Changing a designed minibinder against the CutA protein

The target is the divalent-cation tolerance protein CutA from Gammaproteobacteria, possibly one domain of it.

Target sequence: MYQIVLCTCPSNEVANEIAEALVKQSIAACVNIISNVSSVYLWQGNIEKNVEVQLIIKSKAAIFKQLADTITQLHPYDVPEIIALDISKGNQDYLTWLDESIHTHD

Starting binder, 88 residues: NPANRPKSSLELFFTVNGKEARLAVVLKRKGTFLFILGLGEESFVVGGKSLEEALENFERRLREYTEDAEEVMKVVEENMEEIEALEQ

Computed backbone of the complex, before any changes:
């Protein structure tokens, strides 16, 4: 099962390190880095707004544990936001490339 | 995500040889330290299970990637009391 994994980072430095680590280790085929994302949430009864960086990670379900562990090692939050969504459909040639880019160890 | 922020953190902003730099030192609730450096167009993250280990890893990584390592370490040393205070 192919997946998009969403991870929110507090800075570009963290985002770049995570993205490079995942691709270099063949845990992700590609990572999009979207800077200047505004996050709005409730914290201690107040609406807070922060600027964050969004990662969109193209990977496979089979390697998700290793992917999440790698992110956690590099992420400054104790419980980083890591959410996986199954890819139900895609361009077949693109998905073949994604599969070939990831080294799974079952 | 505000619910699981680190135990404590420190940010330093400075200039090294005309390059803007940002150093964040983070202590996670499980005791891990992270050093997060942005220096001009370069950046990296290193960590350790103690401040001493994280500092050694930071200096080692820093010297591999920049000729400005001594200037950066001078800033770290000048702020060591604040960095050590993260454990309090």
């Amino acid at each position: 099962m192919y997946q998009i994994v969403l991870c929110t980072c507090p800075s570009n430095e963290v985002a770049n390190e995570i993205a490079e680590a995942l691709v270099k280790q063949s845990i992700a085929a590609c990572v999009n880095i979207i800077s200047n994302v505004s996050s709005v949430y409730l914290w201690q009864g107040n609406i807070e707004k922060n600027v964050e960086v969004q990662l969109i990670i193209k990977s496979k379900a089979a390697i998700f544990k290793q992917l999440a562990d790698t992110i956690t090692q590099l992420h400054p939050y104790d419980v980083p936001e890591i959410i996986a969504l199954d890819i139900s459909k895609g361009n077949q040639d693109y998905l073949t490339w994604l599969d070939e880019s990831i080294h799974t160890h079952d | 995500n505000p619910a699981n922020r680190p135990k404590s953190s420190l940010e330093l902003f400075f200039t090294v040889n005309g390059k803007e730099a940002r150093l964040a030192v983070v202590l996670k609730r499980k005791g891990t330290f992270l050093f997060i450096l942005g220096l001009g167009e370069e950046s990296f993250v290193v960590g350790g299970k103690s401040l001493e280990e994280a500092l050694e890893n930071f200096e080692r990584r820093l010297r591999e990637y920049t000729e400005d390592a001594e200037e950066v370490m001078k800033v770290v040393e000048e702020n060591m009391e604040e960095i050590e205070a993260l454990e309090q």

Every structure and every ranking described here comes from computation, not from a binding measurement.

The first candidate carries Pro6Lys + Phe44His on the binder. Pro6, in the N-terminal loop, lightly touches the target's Pro76, Tyr77 and Asp78, while Phe44, on strand 4, only grazes Glu17. The pair scores below the starting design, which stays the incumbent. The model finds no reliable placement for either new side chain. Swapping a large nonpolar ring for the more polar histidine may cost something at 44, but the two changes cannot be separated.

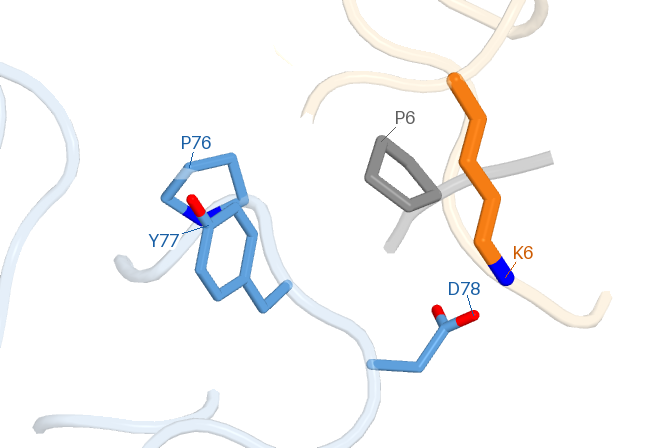
Close-up of Pro6Lys, laid onto the earlier design's pose, near target residues Pro76, Tyr77 and Asp78; the old side chain is gray, the new one orange and the target blue. Each close-up shows one of several predicted models, with close polar atoms joined by dashes; some don't hold up in repeat predictions, and the text doesn't count them.

The next candidate is Asn4Ser alone. Asn4 sits in the same loop, where its backbone hydrogen-bonds to the backbone of the target's Asp78 and its side chain rests on Val79. The score is practically level with the incumbent, which is kept. Ser4 retains both contacts, probably because one small polar residue replaces another and the backbone bond does not depend on the side chain.

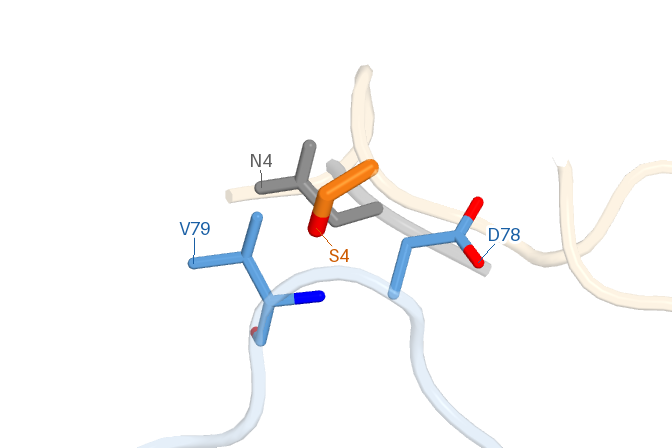
Close-up of Asn4Ser near target residues Asp78 and Val79.

Ala3Arg + Lys28Gln comes next. Ala3 makes slight contact with the target's Trp43. Lys28, on strand 2, does much more: its side chain hydrogen-bonds to the backbone of Thr72, His75 and Tyr77 and lies against Pro76 and Asp78. This candidate ranks lower, and the incumbent stays. No trustworthy contacts can be read for Arg3 or Gln28. Losing the lysine's positive charge beside Asp78 is a plausible cause, though Arg3 could also contribute.

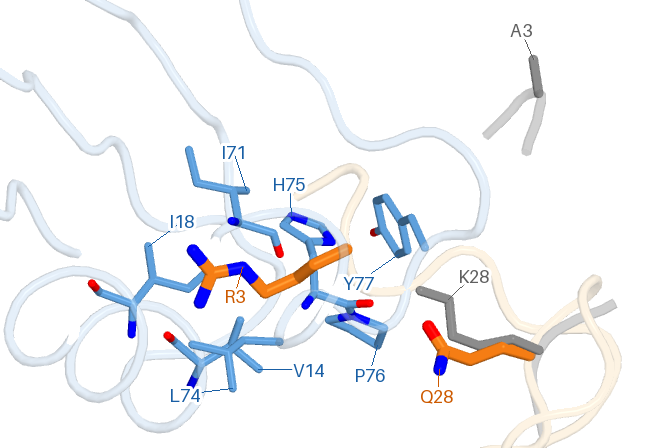
Close-up of Lys28Gln and Ala3Arg, laid onto the earlier design's pose, near target residues including Leu74, His75, Pro76 and Tyr77.

Lys28Gln is then made by itself, with the same lysine contacts at stake. It too is predicted to impair binding, so the incumbent is unchanged. Gln28 has no dependable pose, but here nothing else has changed, so the loss belongs to this position. Glutamine is polar yet uncharged and shorter, which likely suits this site beside Asp78 less well.

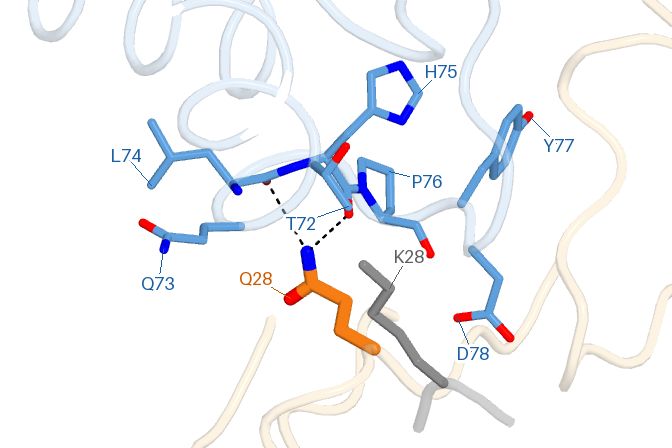
Close-up of Lys28Gln near target residues Thr72, His75, Pro76, Tyr77 and Asp78.

Leu34Val trims a side chain on strand 3 that lies against the target's Pro76. Predicted affinity hardly moves, and the incumbent remains. Val34 keeps Pro76 and adds Leu74; elsewhere Val45 gains Val14 while Asn4 loses Val79. Both residues are nonpolar, which probably explains why this greasy patch accepts either.

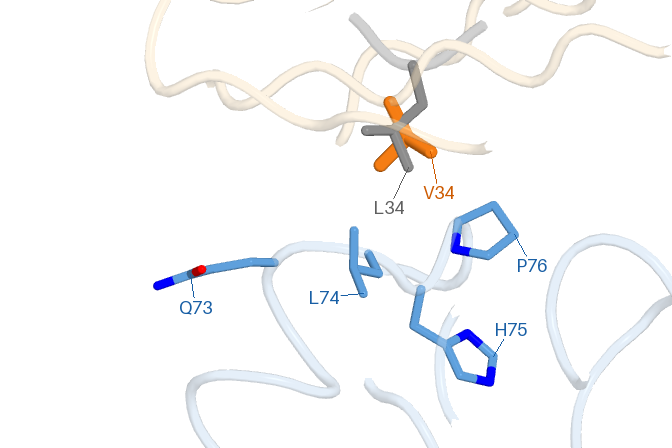
Close-up of Leu34Val near target residues Gln73, Leu74, His75 and Pro76.

Lys30Ile + Val45Ala follows. Lys30, in a loop, brushes Asp78, and Val45, on strand 4, packs against Glu17. The candidate scores below the incumbent, which is retained. Neither new residue is placed with confidence. Alanine offers less nonpolar surface than valine, which may matter, but the loss of a lysine near an aspartate could equally be to blame.

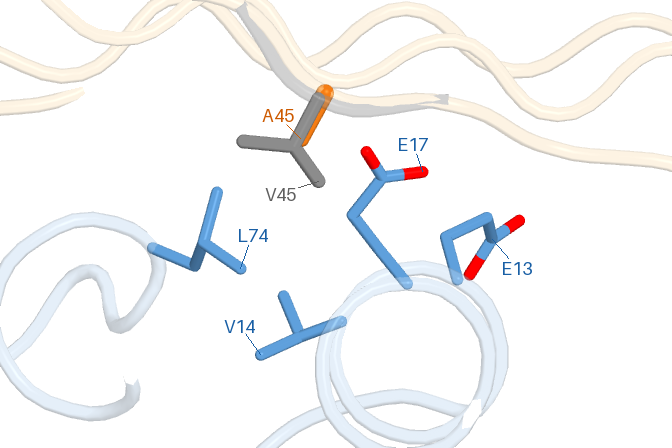
Close-up of Val45Ala, laid onto the earlier design's pose, near target residues Glu13, Val14, Glu17 and Leu74.

Asn4Arg + Gly47Pro returns to the N-terminal loop, where Asn4 holds Asp78 through its backbone and rests on Val79. Gly47, on strand 4, has no steady contact with the target. The pair ranks higher and becomes the new incumbent. Arg4 keeps both of the old contacts, and Pro47 lightly touches Gln73 and Leu74. A positive charge near Asp78 may help, but the gain cannot be assigned to either change.

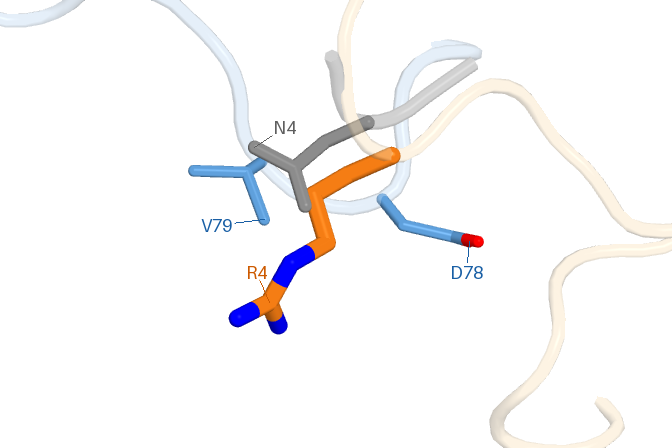
Close-up of Asn4Arg near target residues Asp78 and Val79.

Pro2Phe + Pro6Tyr puts two aromatic residues into that loop. Pro2 packs on the target's Trp43, and Pro6 skims Pro76 and Asp78. Predicted affinity falls a long way, and the incumbent stands. The model gives no clear position for either ring. Two bulky side chains replacing compact prolines may simply be too large, though which one does the damage is unknown.

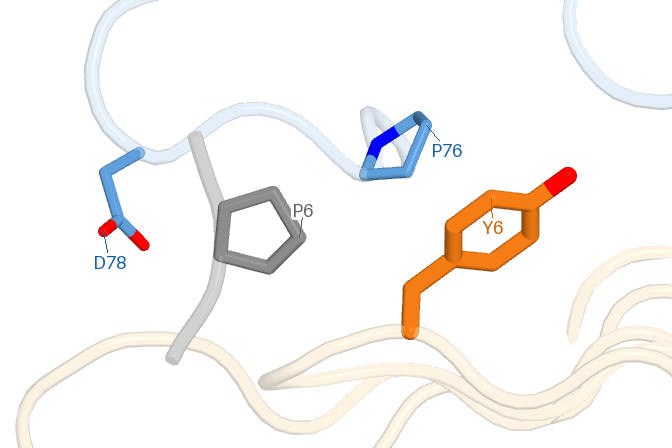
Close-up of Pro6Tyr, laid onto the earlier design's pose, near target residues Pro76 and Asp78.

Pro6Val + Ser43Tyr pairs the loop with strand 4, where Ser43 packs on the target's Glu13. This one ranks lower, leaving the incumbent in place. Yet its contacts look richer: Tyr43 reaches Glu13, Asn16 and Glu20, with a hydrogen bond to Glu20, Val6 rests on Tyr77, and the backbone of Arg5 bonds to that of Asp78. The contacts do not explain the lower score; more of them is evidently not always better.

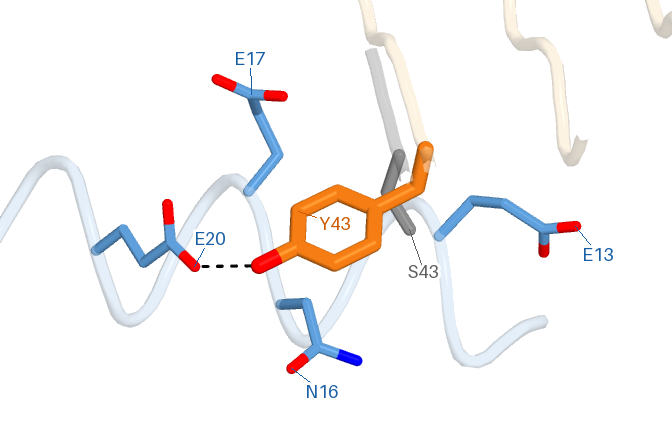
Close-up of Ser43Tyr near target residues Glu13, Asn16, Glu17 and Glu20.

Asn1Leu + Pro6Lys works at the N-terminus again. Asn1 has no steady contact, and Pro6 has its slight ones with Pro76 and Asp78. The candidate scores far below the incumbent, which is kept. Neither Leu1 nor Lys6 settles into a pose worth reading, so the contacts offer no explanation, and the two changes remain entangled.

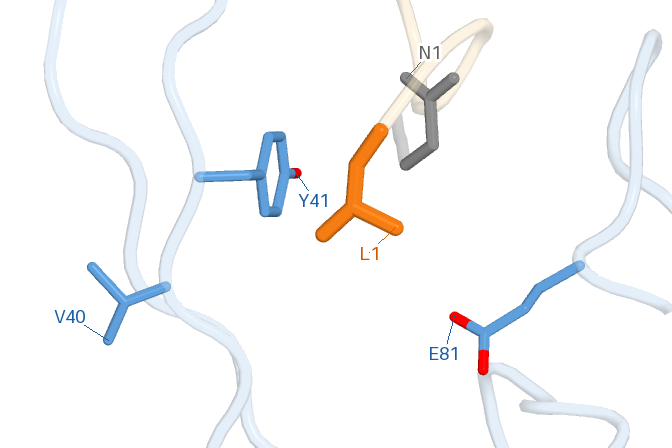
Close-up of Asn1Leu near target residues Val40, Tyr41 and Glu81.

Pro6Arg + Val45Gly combines that loop position with strand 4. Pro6 still only grazes Pro76 and Asp78, whereas Val45 now packs on Glu17 and Leu74 and hydrogen-bonds to Glu17 through its own backbone. The pair is predicted to impair binding severely, and the incumbent holds. No firm contacts emerge for either residue. Glycine has no side chain to cover Leu74, a likely part of the loss, but Arg6 may share in it.

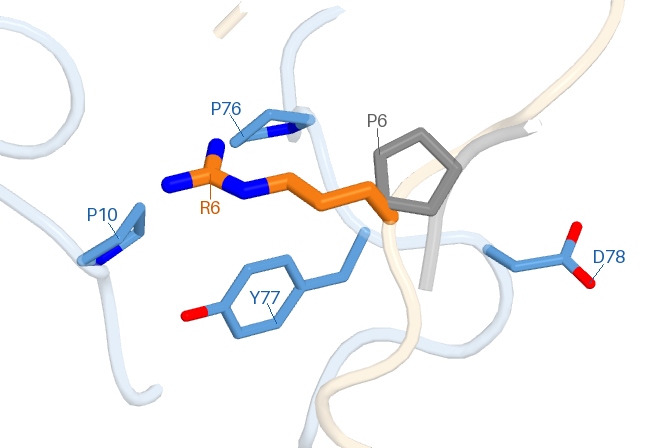
Close-up of Pro6Arg near target residues Pro10, Pro76, Tyr77 and Asp78.

Arg29Ser + Leu55Ala changes a loop residue and a helix 1 residue. Arg29 forms a salt bridge with Asp78, packs on it and hydrogen-bonds to it through its backbone; Leu55 has no steady target contact. The candidate scores above the incumbent and replaces it. Ser29 keeps the backbone hydrogen bond and adds another to Asp78, while Ala55 remains without contact. Trading a salt bridge for a hydrogen bond does not obviously account for a gain, and Leu55Ala may be responsible.

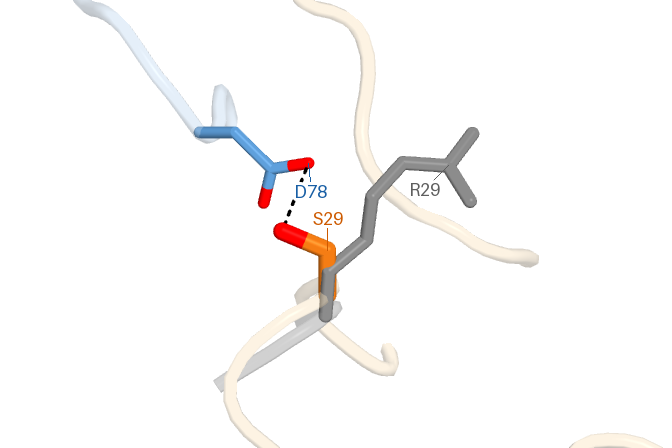
Close-up of Arg29Ser near target residue Asp78.

Tyr65Glu is a single change on helix 1, at a residue with no steady contact with the target. It is predicted to improve binding, and it is carried forward as the incumbent. Glu65 touches nothing on the target either, so the interface does not explain the gain. An effect on the binder itself is possible, but nothing here shows it.

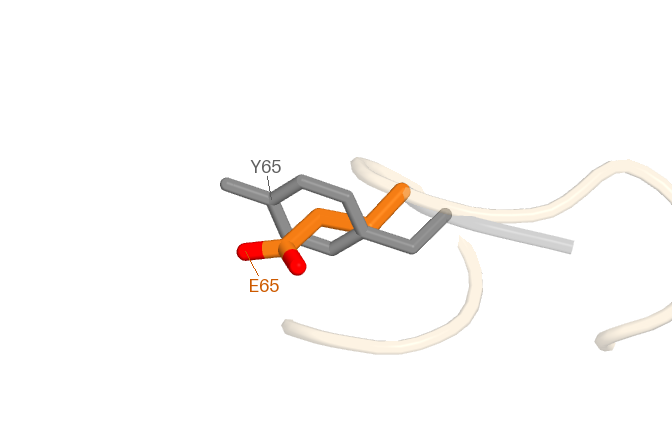
Close-up of Tyr65Glu, with no target residue close enough to be drawn.

Val26Tyr + Ser43Thr alters two neighboring strands. Val26, on strand 2, packs on the target's Pro76, and Ser43 packs on Glu13. Predicted affinity drops sharply, so the incumbent is unchanged. Neither replacement has a believable pose. Tyrosine is much larger than valine and may not fit against Pro76, while threonine is the milder substitution; still, the pair does not prove which is at fault.

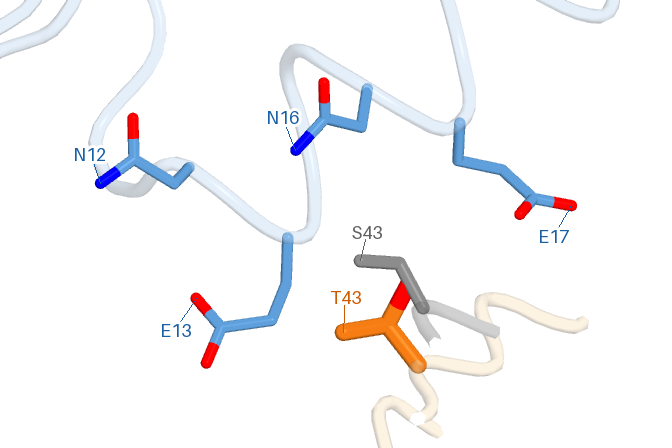
Close-up of Ser43Thr near target residues Asn12, Glu13, Asn16 and Glu17.

Leu34His + Arg61His places two histidines. Leu34 packs on Pro76, and Arg61, on helix 1, forms a salt bridge with the target's Glu17. The result ranks far lower, and the incumbent stays. Contacts for both histidines are unresolved. Histidine is more polar than leucine and less reliably charged than arginine, so either site could suffer.

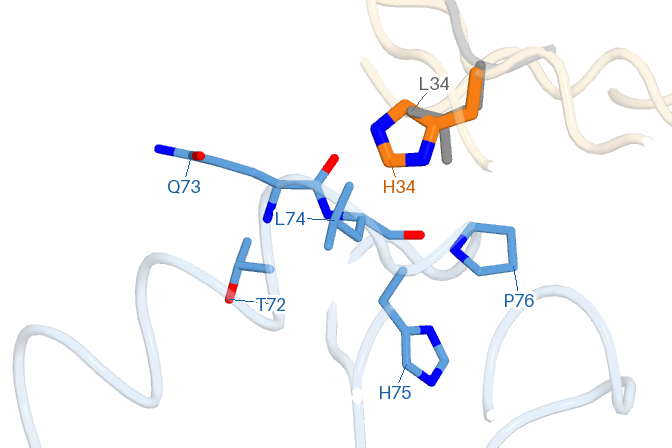
Close-up of Leu34His, laid onto the earlier design's pose, near target residues Thr72, Leu74, His75 and Pro76.

Asn1Pro + Pro2Ala reshapes the first two residues, of which Asn1 slightly touches Trp43 and Pro2 packs on it. Together they score above the incumbent and take its place. Pro1 now packs on Tyr41 and Ala2 on Tyr77. Arg4 shifts as well: it gains packing on Asp78 and Val79 and a backbone-to-backbone hydrogen bond with Val79, but gives up a salt bridge with Glu52 and its packing on Tyr77. Compact, nonpolar residues probably suit these tyrosines, although the two changes share the credit.

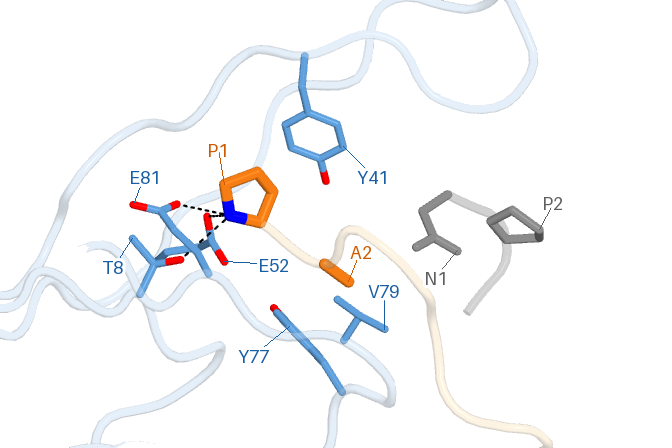
Close-up of Asn1Pro and Pro2Ala, with the old binder laid onto the new pose, near target residues Tyr41, Glu52, Tyr77 and Val79.

Pro1Lys + Val45Tyr tests both ends of the interface. Pro1 packs on Tyr41, and Val45 packs on Val14, Glu17 and Leu74 while its backbone hydrogen-bonds to Glu17. The candidate falls far below the incumbent, which is retained. Neither new side chain can be placed with confidence. Tyrosine may be too bulky where valine fits, but Lys1 also gives up a nonpolar contact.

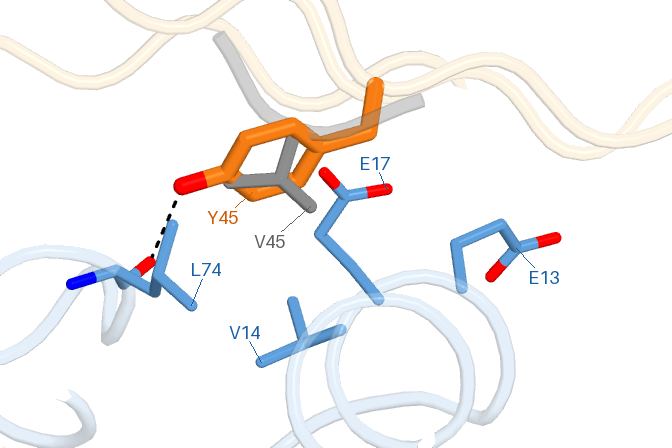
Close-up of Val45Tyr near target residues Glu13, Val14, Glu17 and Leu74.

The overall best is therefore the candidate with Asn1Pro + Pro2Ala added to the earlier gains, and it ranks far above the starting design.

Final binder: PAARRPKSSLELFFTVNGKEARLAVVLKSKGTFLFILGLGEESFVVPGKSLEEAAENFERRLREETEDAEEVMKVVEENMEEIEALEQ

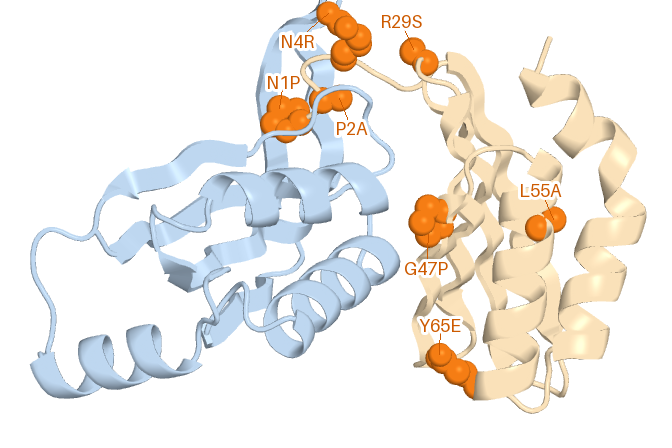
The whole final complex, with the target pale blue, the binder pale orange and the side chains that differ from the start shown as orange spheres.

What the predictions favor is a binder that meets three kinds of surface on CutA. Around Asp78 and the nearby backbone, position 28 wants lysine; this is the clearest lesson, since glutamine fails there even alone. Position 29 does not need arginine, as serine works in a better-ranked pair. Against Pro76 and Leu74, positions 34 and 45 want nonpolar side chains: leucine or valine serves at 34, while at 45 alanine, glycine and tyrosine all appear in losing pairs, which points to valine's middling size. Valine at 26 also looks worth keeping. Near Glu13 and Glu17, Arg22 and Arg61 supply matching positive charge, although Arg22 is never varied and Arg61 only alongside another change. In the N-terminal loop, compact proline and alanine at 1 and 2 and arginine at 4 belong to favored pairs, and proline at 6 is best left alone, since every pair replacing it loses. Avoid bulky rings in tight spots, and do not count contacts as proof: Ser43Tyr came with more of them and a lower rank, while Tyr65Glu gained without any.